The target was acyl carrier protein from Actinomycetes.

Target sequence: MSDVLTRLAQIISEVVGPDFLLDVEITRETTFSDDLGLESIEFVALADKLRAHYDVDLVGFLADMDIDEIMAMSVGRLADHIEMAAARG

Starting nanobody (VHH), with both chains numbered sequentially: DVQLVESGGGLVNPGGSLRLSCAASGRILSIDPIGWFRQAPGKEREFVVAIWGKNPIYDAVSLEGRFTISRDNAKNTVYLQINSLRPEDTAVYYCASRGFDFNLRHFDPGDVDYWGQGTLVTVSS

The predicted pose of the binder on its target:
């Protein structure tokens, strides 16, 4: 869990740029909506990196979620999804 | 680039139904919101309904239950079924899309990245 969370935080840092994170700490509770506020181009970059690094389909994962779940999505929840996908393989 | 092409507008009697289609092409993700706005004569363009993946988001007008949105991802086409049509539904209906982000609070005209040309719906009085 912590290993995937650590790597995911690094990937997010690459997407948003390290200067952005001076005011934002990435923890399990960090949300993509309110805390990170990814723009559409940053979302695409994140999706590409997760496909490349973990063979995870972020777009497909979100497409099956309810709107409330998407707006509340945390880094920790995405890390858990990545871990569960890896455990099956 | 994204292109949006609406179809299905026309003249209908009150109480009738129409199904509008919006065919999307270009660089659009299945999660990118696609929705409908309408503009009645002399009024501002107003949001009607949109869909994020499987998640429809309705406005007060569409919450009356007369509007149903659906999406066929294989065809990149969004459908708007309008039932129990009334003269006040007369408007140009515009398809609209924007890039996905996690902030789903707004889909105002200023948020729209791509507009269709519009399709006229006229409900006889």
């Amino acid at each position: 869990m912590s290993d995937v969370l650590t790597r995911l935080a690094q990937i997010i840092s690459e997407v948003v740029g390290p200067d952005f994170l001076l005011d934002v700490e990435i923890t399990r509770e960090t949300t993509f909506s309110d805390d990170l506020g990814l723009e559409s181009i940053e979302f695409v970059a994140l999706a590409d990196k997760l496909r490349a690094h973990y063979d995870v389909d972020l777009v497909g994962f979100l497409a099956d979620m309810d709107i409330d779940e998407i707006m509340a999505m945390s880094v920790g929840r995405l890390a858990d999804h990545i871990e569960m996908a890896a455990a099956r393989g | 680039d994204v292109q949006l092409v609406e179809s299905g507008g026309g003249l209908v009697n009150p109480g009738g139904s129409l199904r509008l289609s919006c065919a999307a092409s270009g660089r659009i993700l299945s999660i990118d919101p696609i929705g409908w706005f309408r503009q009645a004569p002399g009024k501002e363009r107003e949001f009607v309904v949109a869909i994020w993946g499987k998640n429809p988001i309705y406005d007060a007008v569409s919450l009356e239950g007369r509007f149903t949105i659906s999406r066929d991802n294989a065809k990149n086409t969004v459908y708007l079924q309008i039932n129990s049509l009334r003269p006040e539904d007369t408007a140009v209906y515009y398809c609209a899309s924007r890039g996905f982000d996690f902030n789903l609070r707004h889909f105002d005209p200023g948020d729209v990245d791509y507009w269709g040309q519009g399709t006229l719906v006229t409900v006889s009085s």

All structures and binding outcomes here were computed predictions, not measurements.

The first variant was F102Y, in the binder's CDR3. F102 lay against target F32, S33, F43, L62, I70 and M73, with a backbone hydrogen bond to S33. For predicted binding, the mutation was very harmful. The tyrosine traded target F43, L62 and M73 for L38 and M71, and its backbone bonded to L38 instead. Binder L104 also lost its contacts, although others appeared elsewhere. The added hydroxyl probably suited this largely nonpolar site poorly and shifted the loop.

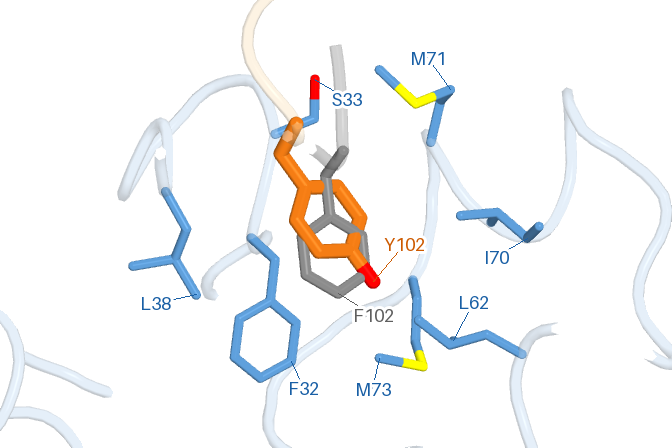
F102Y among target F32, S33, L38, L62, I70, M71 and M73, with the old side chain gray, the new one orange and target residues blue. In every panel, a dashed line is a polar contact in that particular model; the description keeps to bonds found in a majority of the models.

I31V shortened a CDR1 residue that rested on target F43, V59, L62 and A63. The prediction was no gain, no loss, so I31 stayed. Valine reached the same residues, suggesting that this hydrophobic patch did not need the extra carbon.

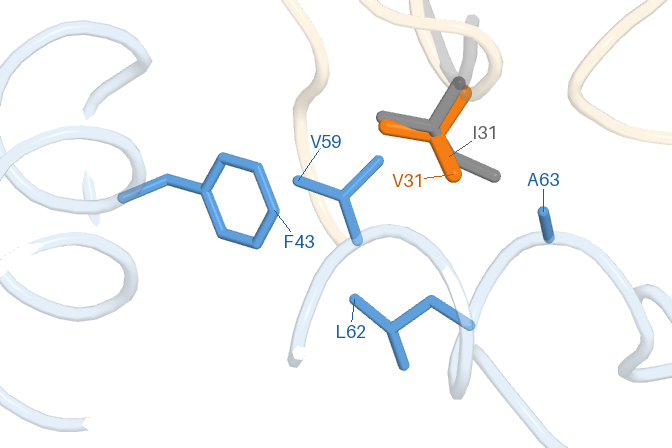
I31V beside target F43, V59, L62 and A63.

F100Y+F102G changed two CDR3 rings that shared target F43, L62 and I70. F100 also made a backbone hydrogen bond to target S40. With both mutations made, modelled recognition deteriorated sharply. No reliable bound arrangement emerged, so there were no new contacts to interpret, and the damage could not be divided between them.

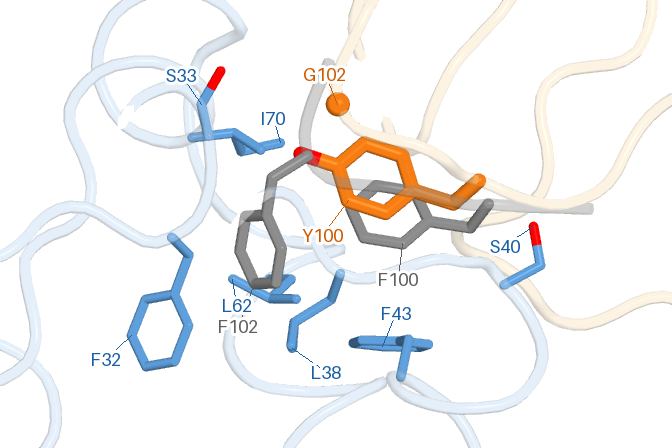
F100Y+F102G overlaid on the earlier pose, near target F32, S40, F43, L62 and I70.

F102V put a small branched side chain in place of the ring lying among target F32, F43, L62 and I70. Incorporating it greatly reduced predicted affinity. The nanobody could not be placed with confidence, but hydrophobic character alone was apparently not enough at this position.

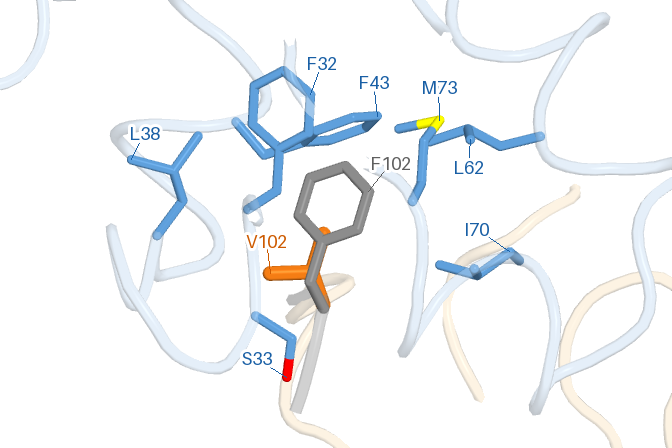
F102V with target F32, S33, L38, F43, L62, I70 and M73.

S30F+R105V altered a CDR1 serine that grazed target V59 and a CDR3 arginine that formed a salt bridge with target D34. With this pair, expected affinity decreased. F30 settled against target A63, while V105 only brushed M71. Binder W52 and D101 gained contacts, but I57 left target I67, and the backbones of binder G99 and F100 lost their bonds to target S40. Losing those bonds and the salt bridge may have outweighed the new packing.

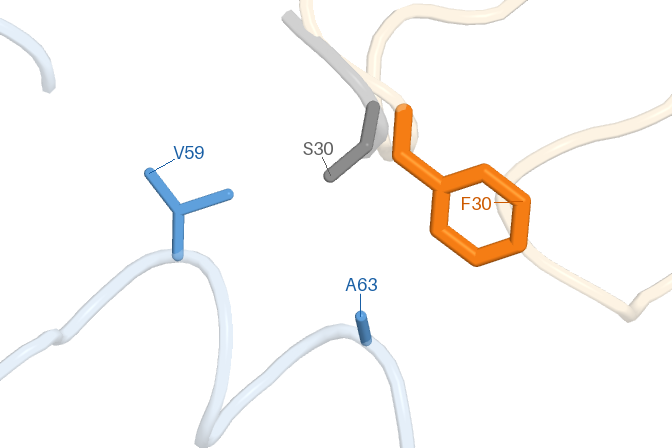
S30F next to target V59 and A63.

D101T changed the CDR3 aspartate between F100 and F102, which only skimmed target L38 and S40. For computed binding, it was beneficial, and this variant became the running best. The threonine packed against target E39 and S40. A plausible reason was that removing a negative charge beside a glutamate let the loop sit more closely.

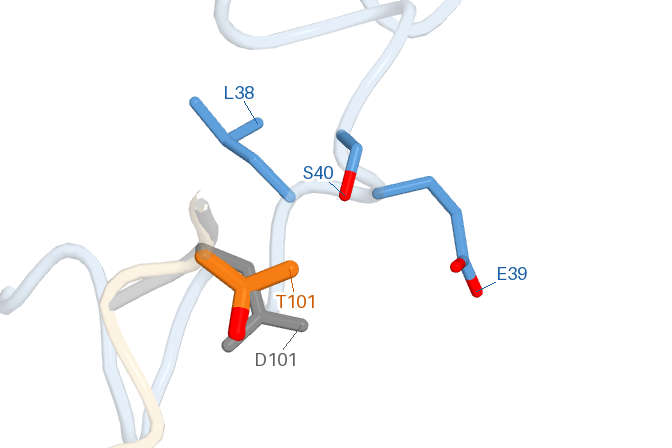
D101T alongside target L38, E39 and S40.

N55R+L104Y was built on that design. In CDR2, N55 hydrogen-bonded to the backbone of target M65 and I67 and touched D66 and I67, while L104 in CDR3 covered target I67, I70 and M71. The variant was dropped, as it was predicted to bind worse. Salt bridges formed from binder R55 to target D66 and from binder K54 to target D64, but the asparagine's hydrogen bonds vanished and Y104 missed target I70. Surface charge pairs, which compete with water, may have been poor compensation.

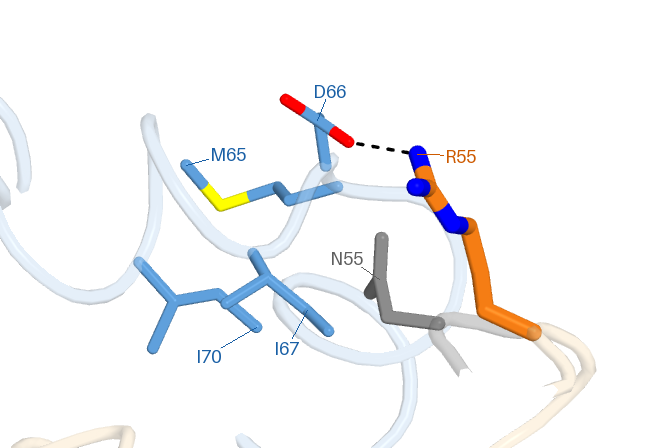
N55R near target M65, D66, I67 and I70.

L29D placed an acid in CDR1, where leucine lightly touched target F43, V44 and V59. Once it was made, predicted recognition deteriorated. The aspartate kept only a faint contact with V59, while binder I31 lost target A63 and binder N55 lost target D66. A charge at the rim of a nonpolar patch probably unsettled the nearby packing.

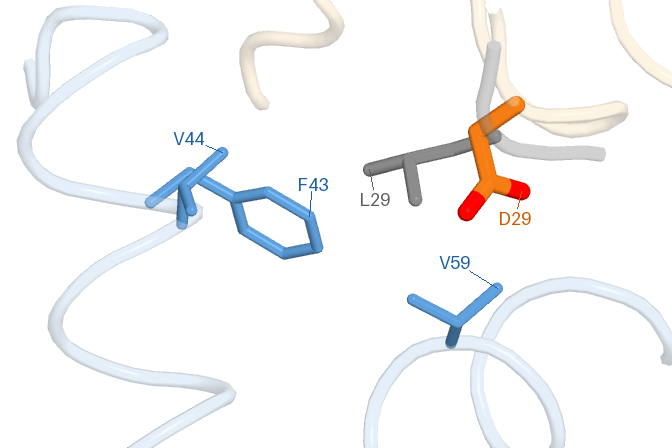
L29D facing target F43, V44 and V59.

F100I+F102Y replaced both binder phenylalanines that leaned on target F43, L62 and I70. Incorporating the pair cut modelled affinity severely, and no dependable pose was found. F102Y had already done badly alone, so the result said little about isoleucine at position 100.

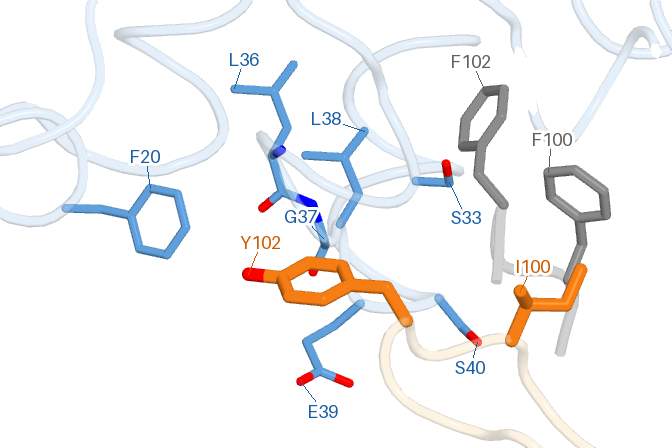
F100I+F102Y superimposed on the earlier pose, with target F20, S33 and L36 through S40.

W52M+N103G changed a CDR2 tryptophan that sat on target I70 and a CDR3 asparagine that just reached target S33 and M71. With these mutations, expected affinity increased, and both joined D101T in the running best. M52 packed against target I67, while G103 kept the same marginal contacts. Binder K54 gained a backbone-to-backbone hydrogen bond with target A63, although binder L104 came off target I67 and I70. A slimmer side chain may have let CDR2 settle, or glycine may have eased the CDR3 turn, but neither was tested alone.

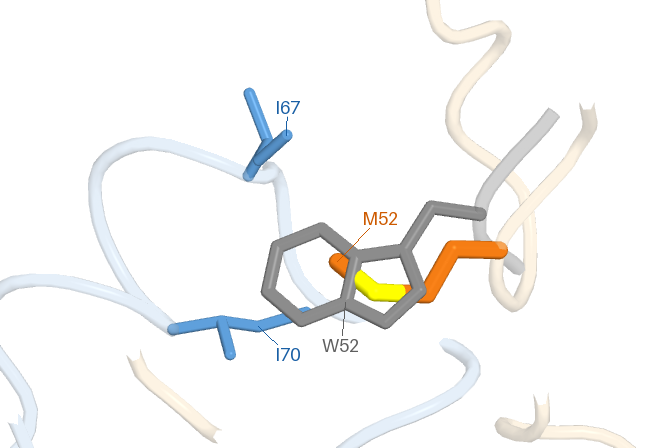
W52M beside target I67 and I70.

F102G removed the side chain that still contacted target F32, S33, F43, L62, I70 and M73. For predicted binding, this was highly damaging. Glycine merely grazed target F32, S33, L38 and I70. Binder L29 picked up target F43, but binder G99 and F100 lost their bonds to target S40, suggesting that the change disturbed the loop as well as emptying the site.

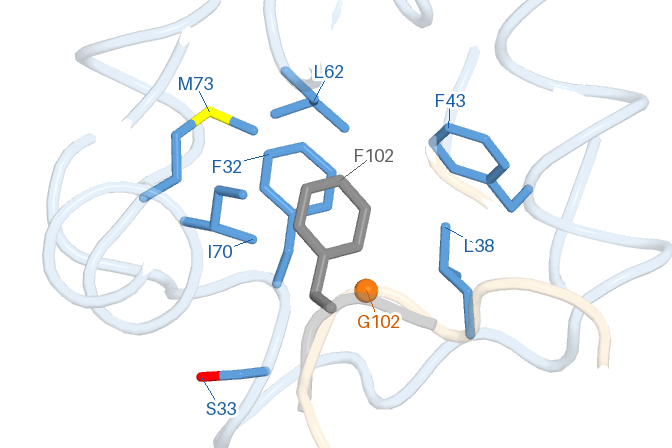
F102G among target F32, S33, L38, F43, L62, I70 and M73.

S30K lengthened the CDR1 serine, which now had slight contact with target V59 and A63. The variant came out about even in the prediction and was not kept. Lysine rested against A63, a peripheral contact that seemed to be worth little.

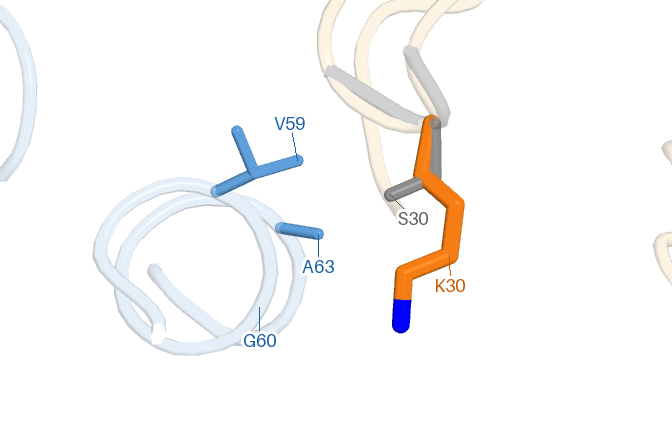
S30K near target V59, G60 and A63.

T101N+F102M changed the binder threonine on target E39 and S40, together with the neighboring ring in the hydrophobic site. When both were made, computed recognition deteriorated steeply. N101 only brushed target L38, E39 and S40. M102 held target F32, F43 and L62 and made a backbone hydrogen bond to S33, but missed I70 and M73. A flexible chain probably replaced the flat ring poorly, though losing the threonine could also have contributed.

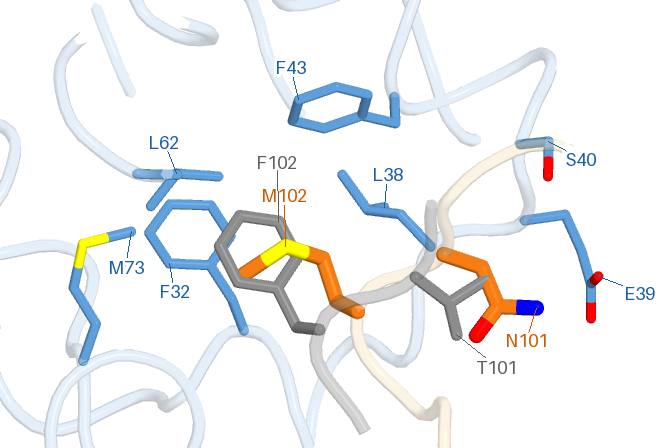
T101N+F102M with target F32, L38, E39, S40, F43, L62 and M73.

F100H+F102N put polar residues at the two CDR3 positions covering target F43, L62 and I70. Incorporating them lowered predicted affinity drastically. The pose was too uncertain to read contacts from, but burying polar groups against those side chains would be expected to cost their hydration and return little.

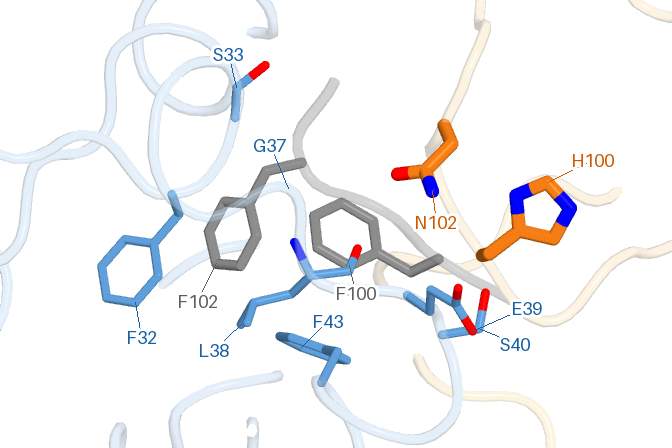
F100H+F102N laid over the earlier pose, near target F32, S33, L38, E39, S40 and F43.

R105S trimmed the CDR3 arginine, which in the running best lay against target M71 rather than pairing with D34. With this mutation, expected affinity stayed roughly put, and R105 was retained. Serine made no lasting contact with the target, so the arginine's packing on M71 appeared dispensable.

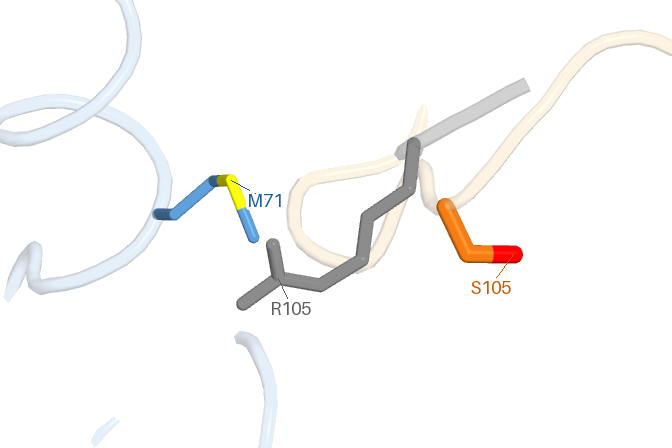
R105S next to target M71.

F102A left only a methyl group where the binder's ring had spanned the site from target F32 and S33 to I70 and M73. For modelled binding, it was harmful. Alanine kept just F32 and S33, and binder T101 lost target S40. Lost packing was the likely cost, but the contacts did not explain why alanine's penalty was milder than those of valine and tyrosine, which were tried in the starting design.

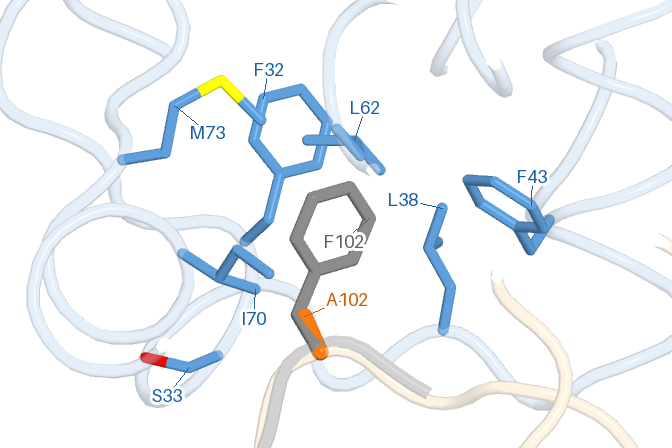
F102A among target F32, S33, L38, F43, L62, I70 and M73.

I57V+G99Q changed a CDR2 residue that skimmed target I67 and the CDR3 glycine whose backbone bonded to target S40. This variant was discarded, with weaker predicted binding. V57 still skimmed I67, and Q99 kept the bond while adding packing on S40, but binder F102 lost target I70. A side chain at 99 may have nudged the loop, although the two mutations were not separated.

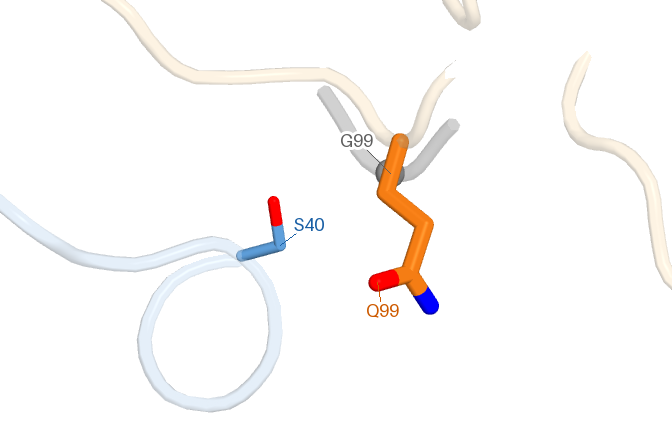
G99Q beside target S40.

S30W put a large ring on the CDR1 position that lightly touched target V59 and A63. With it in place, predicted recognition deteriorated. Tryptophan lay against A63 just as the harmless lysine had, so the contacts did not account for the loss. Rigid bulk may have been harder to accommodate, which would also fit S30F+R105V.

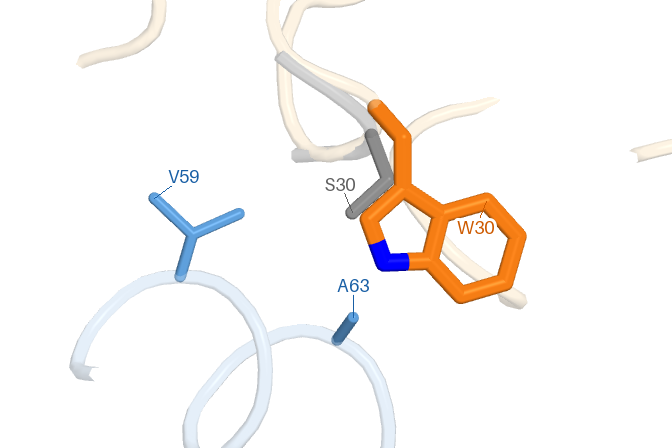
S30W near target V59 and A63.

The best design overall was D101T+W52M+N103G, which had a confidently modelled interface and was predicted to bind far better than the starting nanobody.

Final sequence: DVQLVESGGGLVNPGGSLRLSCAASGRILSIDPIGWFRQAPGKEREFVVAIMGKNPIYDAVSLEGRFTISRDNAKNTVYLQINSLRPEDTAVYYCASRGFTFGLRHFDPGDVDYWGQGTLVTVSS

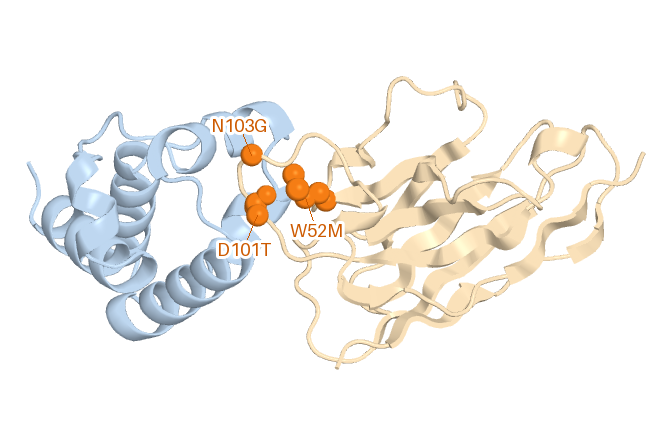
The final complex, with the target pale blue, the binder pale orange and the side chains changed from the start as orange spheres.

Above all, the predictions favored phenylalanine at binder position 102, filling the hydrophobic site formed by target F32, F43, L62, I70 and M73. Every replacement tried there did worse. Binder F100 shared that surface, though it was never mutated alone. Around these rings, the favored design had backbone bonds from G99 and F100 to target S40, and a neutral threonine at 101 beside target E39.

In CDR1, the predictions accepted isoleucine or valine at 31 and preferred leucine to an acid at 29. In CDR2, the best design kept K54 and N55 bonded to the target backbone between A63 and I67, with K54 also pairing with target D66. Methionine at 52 and glycine at 103 were favored as a pair.

Binder position 105 tolerated serine and position 30 tolerated lysine, with no predicted gain. The changes to avoid were shrinking or adding polarity to the ring at 102, putting a bulky aromatic at 30, and giving up backbone hydrogen bonds in exchange for new surface contacts.